The ferric uptake regulation protein, a bacterial regulator of iron metabolism, posed a problem of mixed chemistry. The site combined helices bearing leucine and tyrosine side chains, nearby charges of both signs, and strands with exposed polar groups. A binder had to cover the greasy parts while compensating any polar group it stripped of water.

The structures and changes in binding described here were all predicted, not measured.

The target sequence was: MKRAKKKAFSEFIAQKGLKSTRQRDIILDFFLSSSEHMSLEELYLKLRAKHPAIGYATVYRTLKLFAESGIAREIQFGDGQTRYEHVTEGEHHDHLVCTRCGAIAEFENETIEKLQDEIAAGYGFLIKTHKLELYGLCAKCRR

The starting design, a 64-residue minibinder, was: NPDRFIRATELMGILSEVTQHDDRLADELRLRVMREARSIRIGPFAHYLLADVMAIAREWRREQ

This is the structural model for those sequences.
Amino acid sequence: MKRAKKKAFSEFIAQKGLKSTRQRDIILDFFLSSSEHMSLEELYLKLRAKHPAIGYATVYRTLKLFAESGIAREIQFGDGQTRYEHVTEGEHHDHLVCTRCGAIAEFENETIEKLQDEIAAGYGFLIKTHKLELYGLCAKCRR
Amino acid sequence: NPDRFIRATELMGILSEVTQHDDRLADELRLRVMREARSIRIGPFAHYLLADVMAIAREWRREQ
Repeated sequence: MKRAKKKAFSEFIAQKGLKSTRQRDIILDFFLSSSEHMSLEELYLKLRAKHPAIGYATVYRTLKLFAESGIAREIQFGDGQTRYEHVTEGEHHDHLVCTRCGAIAEFENETIEKLQDEIAAGYGFLIKTHKLELYGLCAKCRR
Repeated sequence: NPDRFIRATELMGILSEVTQHDDRLADELRLRVMREARSIRIGPFAHYLLADVMAIAREWRREQ
């Protein structure tokens, strides 16, 4: 899984006429080893602890390249932050978002989806896509 | 709307364009924004007033 994404990204970089760089490889390894929802700030803070030479702009541009390559999806949540999630083919996830610490939990629930369809049908709509984001406090922030 | 506060990824998009995708210059300009622009915190993250970001970027451009 990580090996396939590294290969896909390497091929994308070559197709763009860009050279592989050590810093970009370090960022990729951190991204793939981290939680599936990374903000720019979270990734940068983790990287600077071990790799202080990597600049903020370098992390930003690398995340944009991840999104362009299809190994990541750029998601804008209602908390005003953009996060990058690992792309997993064929999966749909709704999100719980902690308003205090920014923690994210993914879920998928058939009963919720059926209720969404029923509501939409009552208004004569057919749902093509949806986003469901629930904002609150995570277990740690509730204590 | 120049009165809105912008998130880090939007900030970096602006700074990248202003510095013609020079990462070192974008980092320098980001530090200037952090010192000079009005900001608020939304959750754990700083957001910067767009009007101030644009004013700082215009000043930086003139200095080049």

Each design was made from the best binder so far, the incumbent, and compared with it.

The first design, D27E with F45M, underperformed the start badly in silico. D27, on the binder's second helix, had hydrogen-bonded to the backbone of target Y56 and A57, while F45, on its second strand, lay against target S39 and Q81. The variant could not be placed reliably on the target. Glutamate's extra methylene may have pushed the carboxylate past its backbone partners, though the methionine could have shared the blame.

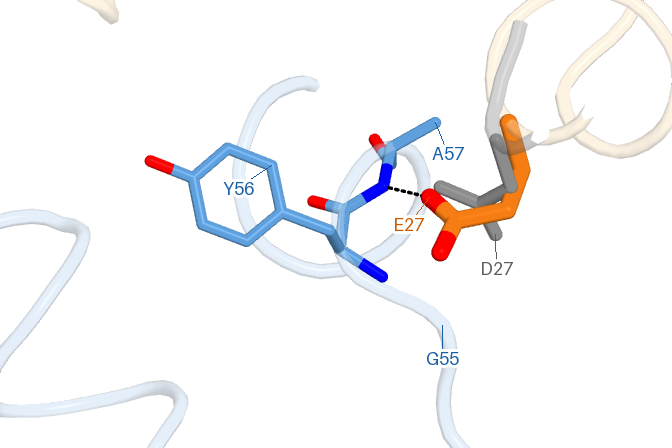
The D27E edit beside target G55, Y56 and A57, with the old side chain in gray, the new one in orange and target residues in blue. These views use one predicted model apiece and draw its polar contacts as dashes; the text counts only contacts that most of the models share.

M12F, on the first helix, was predicted to destabilize the complex severely. The methionine had nestled among target Y56, A57 and Y60, and with phenylalanine no convincing binding mode emerged. This single edit suggested that the space suited a flexible, unbranched chain better than a rigid ring.

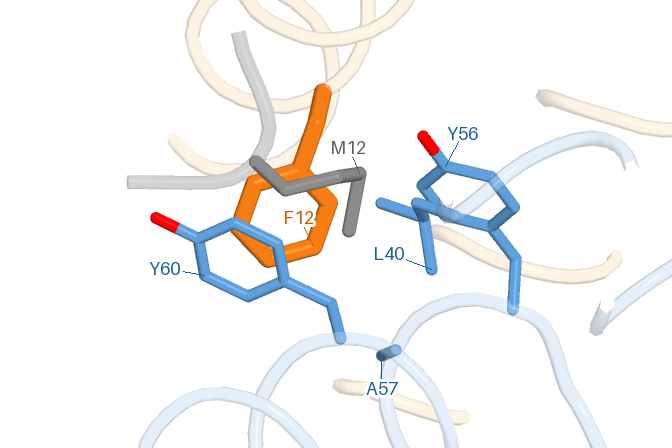
M12F among target L40, Y56, A57 and Y60.

Pairing T9V with G13L, both on the first helix, gave what was expected to be a much weaker binder. T9 had touched target L40 and hydrogen-bonded to target T82, while G13 only grazed target Y60. Valine removed a hydroxyl and leucine added bulk, but without a trustworthy model of the complex, this design alone could not show which mattered.

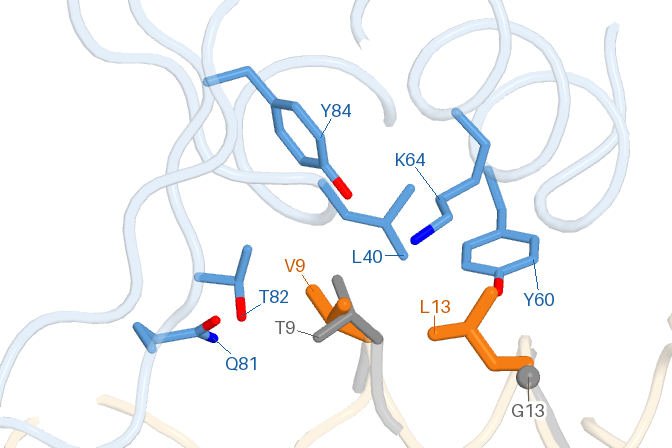
T9V and G13L laid onto the earlier design's pose, near target L40, Y60, T82 and Y84.

M12W with A26I was predicted to be very harmful. The edits enlarged both the methionine lodged by target Y56 and Y60 and a second-helix alanine that just reached target A57. The binder's position became uncertain. Crowding by the indole would fit the phenylalanine result, although the isoleucine might also have interfered.

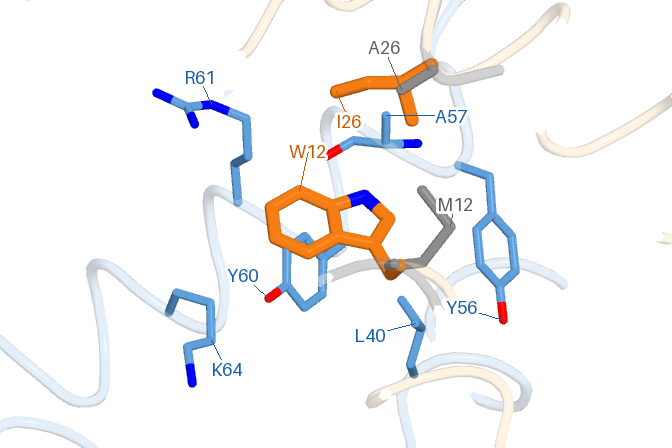
M12W and A26I superimposed on the earlier design's pose, with target Y56, A57, Y60 and R61.

M12I and R30I together were predicted to diminish binding sharply. Both original side chains had leaned on target Y56, R30 doing so from the second helix, and the variant found no dependable seat. Shorter, beta-branched isoleucines probably could not reproduce that reach, but the two effects were not separable.

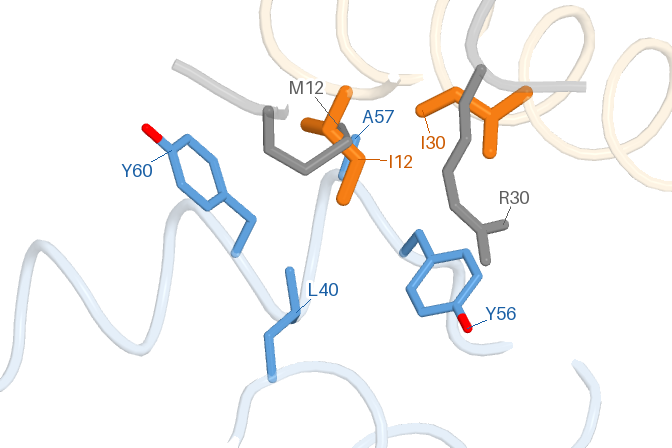
M12I and R30I with target L40, Y56, A57 and Y60.

F45N with H47N, both on the second strand, outperformed the start in silico and became the incumbent. Where the phenylalanine had simply rested against target S39 and Q81, N45 contacted target E41 and Q81 and hydrogen-bonded to the latter. N47 kept the histidine's bond to the backbone of target G80. Elsewhere, binder R7 gained bonds to the backbone of target F77 and Q81, and binder T9 met target Y84, while binder D27 lost its packing against target G55 and A57. Small amides plausibly suited this polar surface, though neither edit could be credited alone.

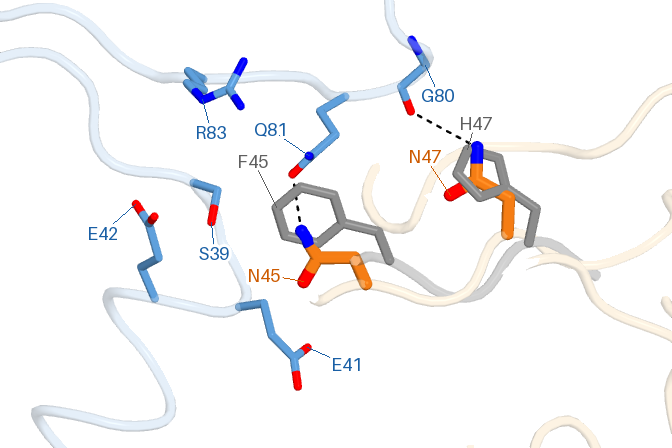
F45N and H47N alongside target S39, E41, G80 and Q81.

D27H with R30Y was predicted to destabilize the complex greatly. In the incumbent, D27 accepted a hydrogen bond from the backbone of target A57, and R30 lay along target Y56 while forming a salt bridge with target E41. The model could not settle the variant on the target, perhaps because the rings supplied neither the charges nor the shapes those contacts required.

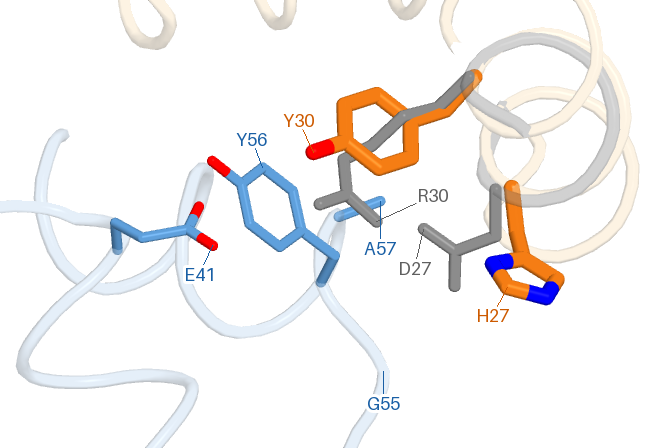
D27H and R30Y overlaid on the earlier design's pose, beside target E41, Y56 and A57.

The design carrying D23N and R30E was expected to be a far weaker binder. D23, on the second helix, had formed a salt bridge with target R61. Asparagine neutralized that charge, while glutamate at binder position 30 put an acid where target E41 had found a base. Lost charge complementarity was the likely cause, though there was no reliable structure to check.

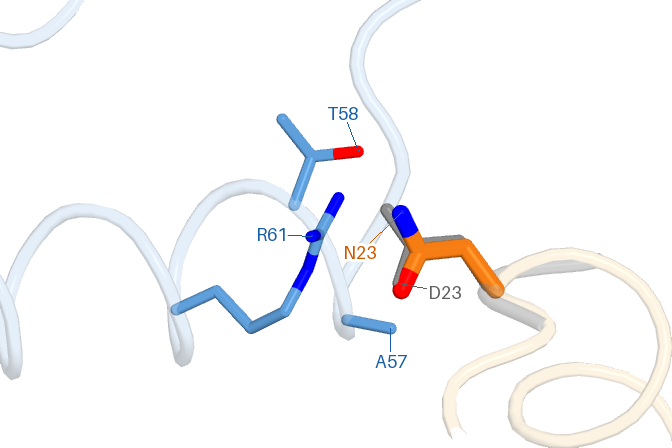
D23N laid onto the earlier design's pose, with target A57, T58 and R61.

P44L, in the loop before the second strand, was predicted to boost binding and was carried forward. Proline had brushed target C101, whereas leucine lightly touched target E41 and E42, and binder T9 lost contact with target L40. These marginal contacts did not explain the gain. Removing proline's backbone constraint may have let the loop settle differently.

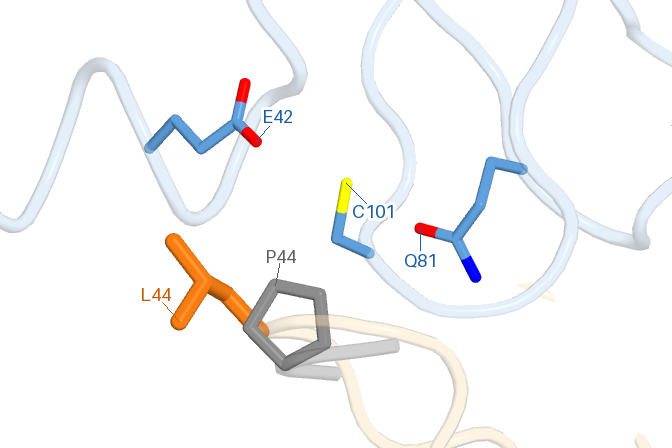
P44L with target E42, Q81 and C101.

Combining D23E with N45F produced a design that underperformed heavily in silico. E23 touched target A57 and hydrogen-bonded to target T58, but the salt bridge to target R61 was gone. F45 lay against the target's acidic E41 and E42 without asparagine's bond to target Q81, and binder R7 lost its backbone bonds. Either edit could have been costly, since each gave up a polar partner.

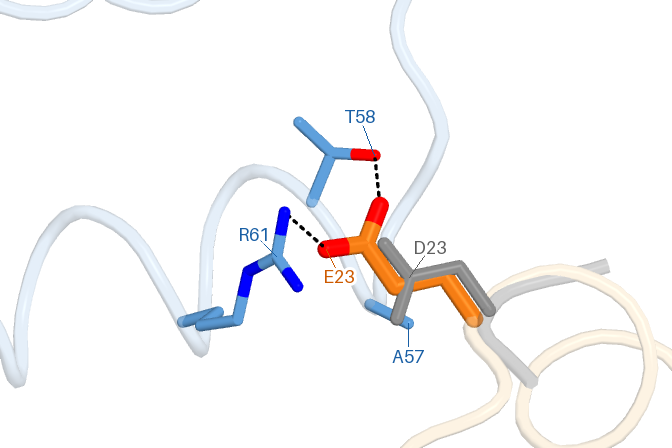
D23E next to target A57, T58 and R61.

R30T with I42N was predicted to be strongly harmful. Threonine lacked the length and charge with which R30 engaged target Y56 and E41, and asparagine replaced a first-strand isoleucine that had covered target G80 and Q81. No credible complex was obtained, and either loss might have been responsible.

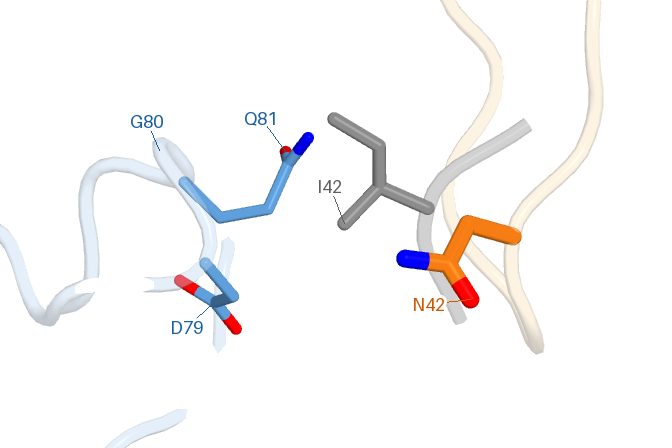
I42N near target D79, G80 and Q81.

R7K, in the loop before the first helix, was predicted to diminish binding. Arginine had stretched across target Q76, G80 and Q81, bonding to the backbone of target F77 and Q81. Lysine bonded instead to target Q76 and T82, while binder I42 and N47 lost their hold around target G80. Positive charge alone apparently could not replace the broad guanidinium group.

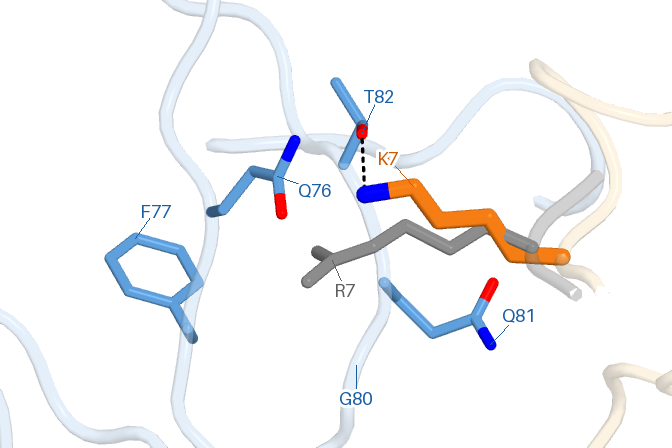
R7K among target Q76, F77, G80, Q81 and T82.

G13F was predicted to be harmless but offered no advantage, so the incumbent stood. Like glycine, phenylalanine only skimmed target Y60, and binder R7 picked up a bond to target T82. This position seemed to have room for a ring but little for it to grip.

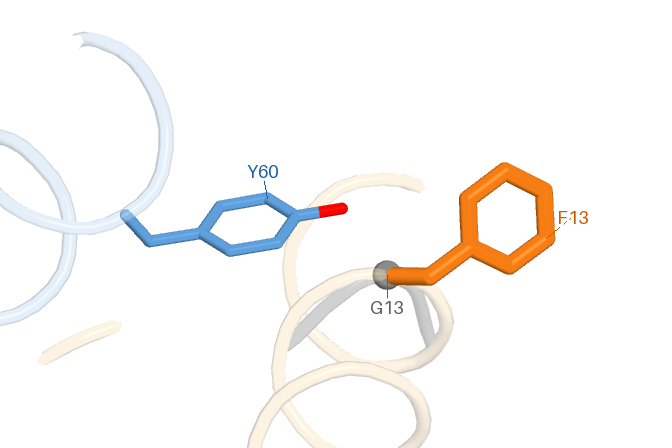
G13F beside target Y60.

R30A alone was expected to give a much weaker binder. Truncation removed both the charge that paired with target E41 and the long chain that covered target Y56, leaving the binding mode unresolved. Losing this arginine could thus have been enough to sink the earlier designs that replaced it, so those said little about their accompanying edits.

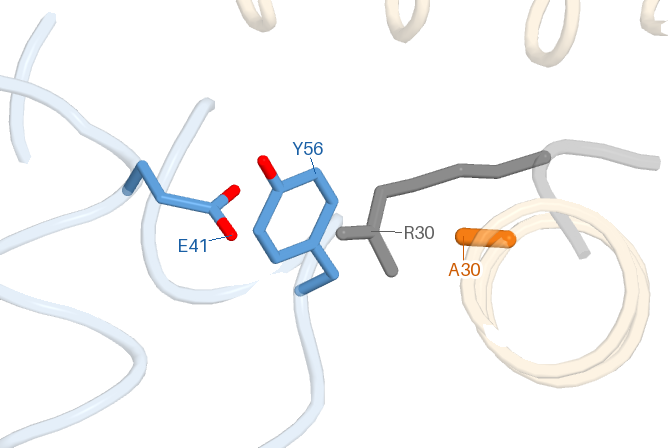
R30A with target E41 and Y56.

R7E with S16M was predicted to stabilize the complex greatly, and the pair joined the incumbent. E7 gave up arginine's bonds to the backbone of target F77 and Q81, stayed against Q81, and bonded to both the backbone and side chain of target T82. On the first helix, where serine had made no lasting contact, M16 reached target Y60 and R61. Binder A8 and M12 also closed onto target L40, and binder T9 switched its hydrogen bond from target T82 to Y84. A carboxylate can accept bonds from both an amide and a hydroxyl, and methionine can cover a tyrosine ring and an arginine stem, so either edit or both may have driven the gain.

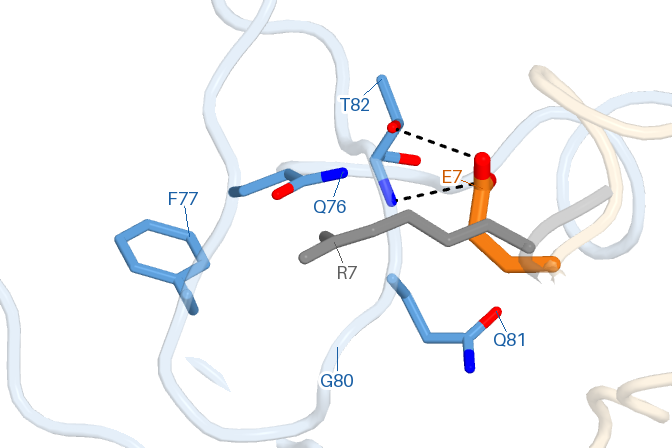
R7E with target Q76, F77, G80, Q81 and T82.

E7H with N47L underperformed the new incumbent by a wide margin in silico. Histidine bonded to target Q81 and the backbone of target D79, abandoning target T82. Leucine could not replace the bond that N47 now made to target Q81 and found no stable contact, and binder T9 lost its bond to target Y84. The new hydrogen bonds apparently did not make up for the old ones.

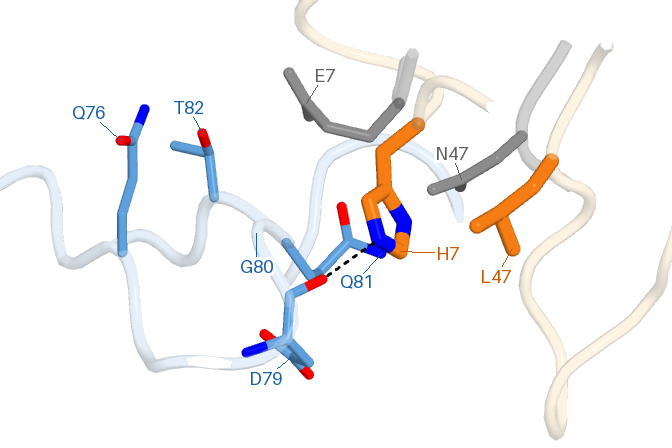
E7H and N47L near target D79, G80, Q81 and T82.

T9V by itself was predicted to leave binding about unchanged and was not kept. Valine gave up the hydrogen bond to target Y84 but fitted against target L40, T82 and Y84. Binder M12 drew away from target L40, and binder N45 lost a bond to target E42. Nonpolar contact seemed to offset these losses. That cast suspicion on G13L in the earlier pair, but the background had changed and phenylalanine had been tolerated there, so bulk alone was no explanation.

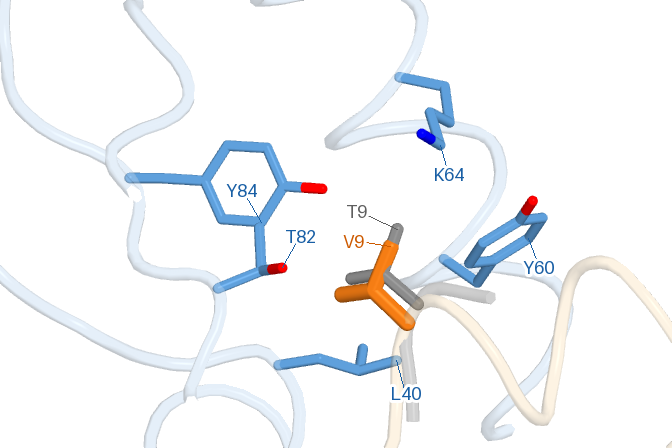
T9V among target L40, T82 and Y84.

E7L with N45S was predicted to diminish binding steeply. Leucine rested on target G80, with no way to keep glutamate's bonds to target T82. Serine bonded to target Q81, whereas N45 had by then bridged target S39 and E42. Binder A8 and M12 also left target L40, and binder T9 lost its bond to target Y84. As with histidine, losing the T82 bonds accompanied a large setback, but a second edit again clouded the cause.

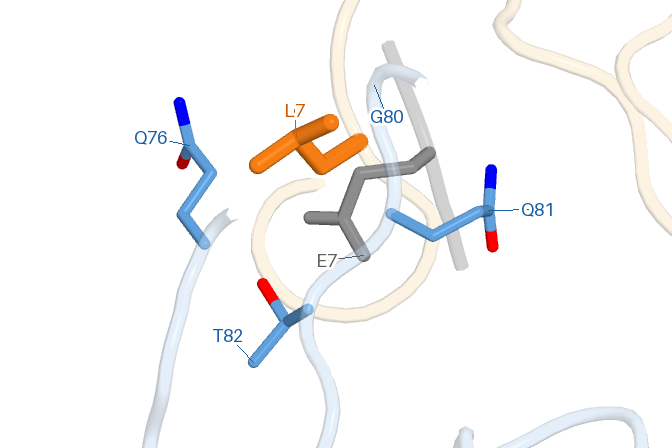
E7L beside target Q76, G80, Q81 and T82.

The best design overall carried R7E, S16M, P44L, F45N and H47N, and was expected to be a far stronger binder than the start. Its sequence was: NPDRFIEATELMGILMEVTQHDDRLADELRLRVMREARSIRIGLNANYLLADVMAIAREWRREQ

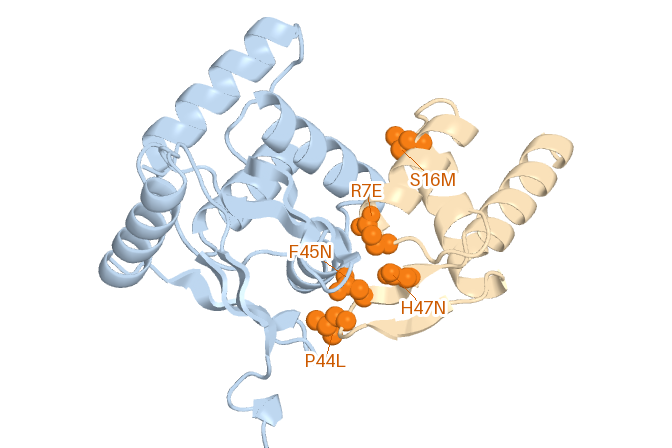
The whole final complex, with the target in pale blue, the binder in pale orange and side chains that differ from the start as orange spheres.

Against the target's helices, the predictions favored flexible nonpolar side chains bordered by matched charges. Binder M12 lay among target L40, Y56, A57 and Y60, and binder R30 engaged target E41 and Y56; single edits supported both. Evidence from paired edits also favored methionine at binder position 16 against target Y60 and R61, and short aspartates at 23 and 27 for target R61 and the A57 backbone. On the polar side, the preferred binder had glutamate at 7 for target T82, asparagine at 45 for target S39 and E42, and asparagine at 47 for target Q81, again from paired edits. Leucine was preferred to proline at binder position 44, position 9 accepted threonine or valine, and position 13 accepted glycine or phenylalanine. The predictions argued against rings at 12 and any tested replacement of R30 and, less firmly, against lengthening the aspartates or putting greasy side chains at 7, 45 and 47.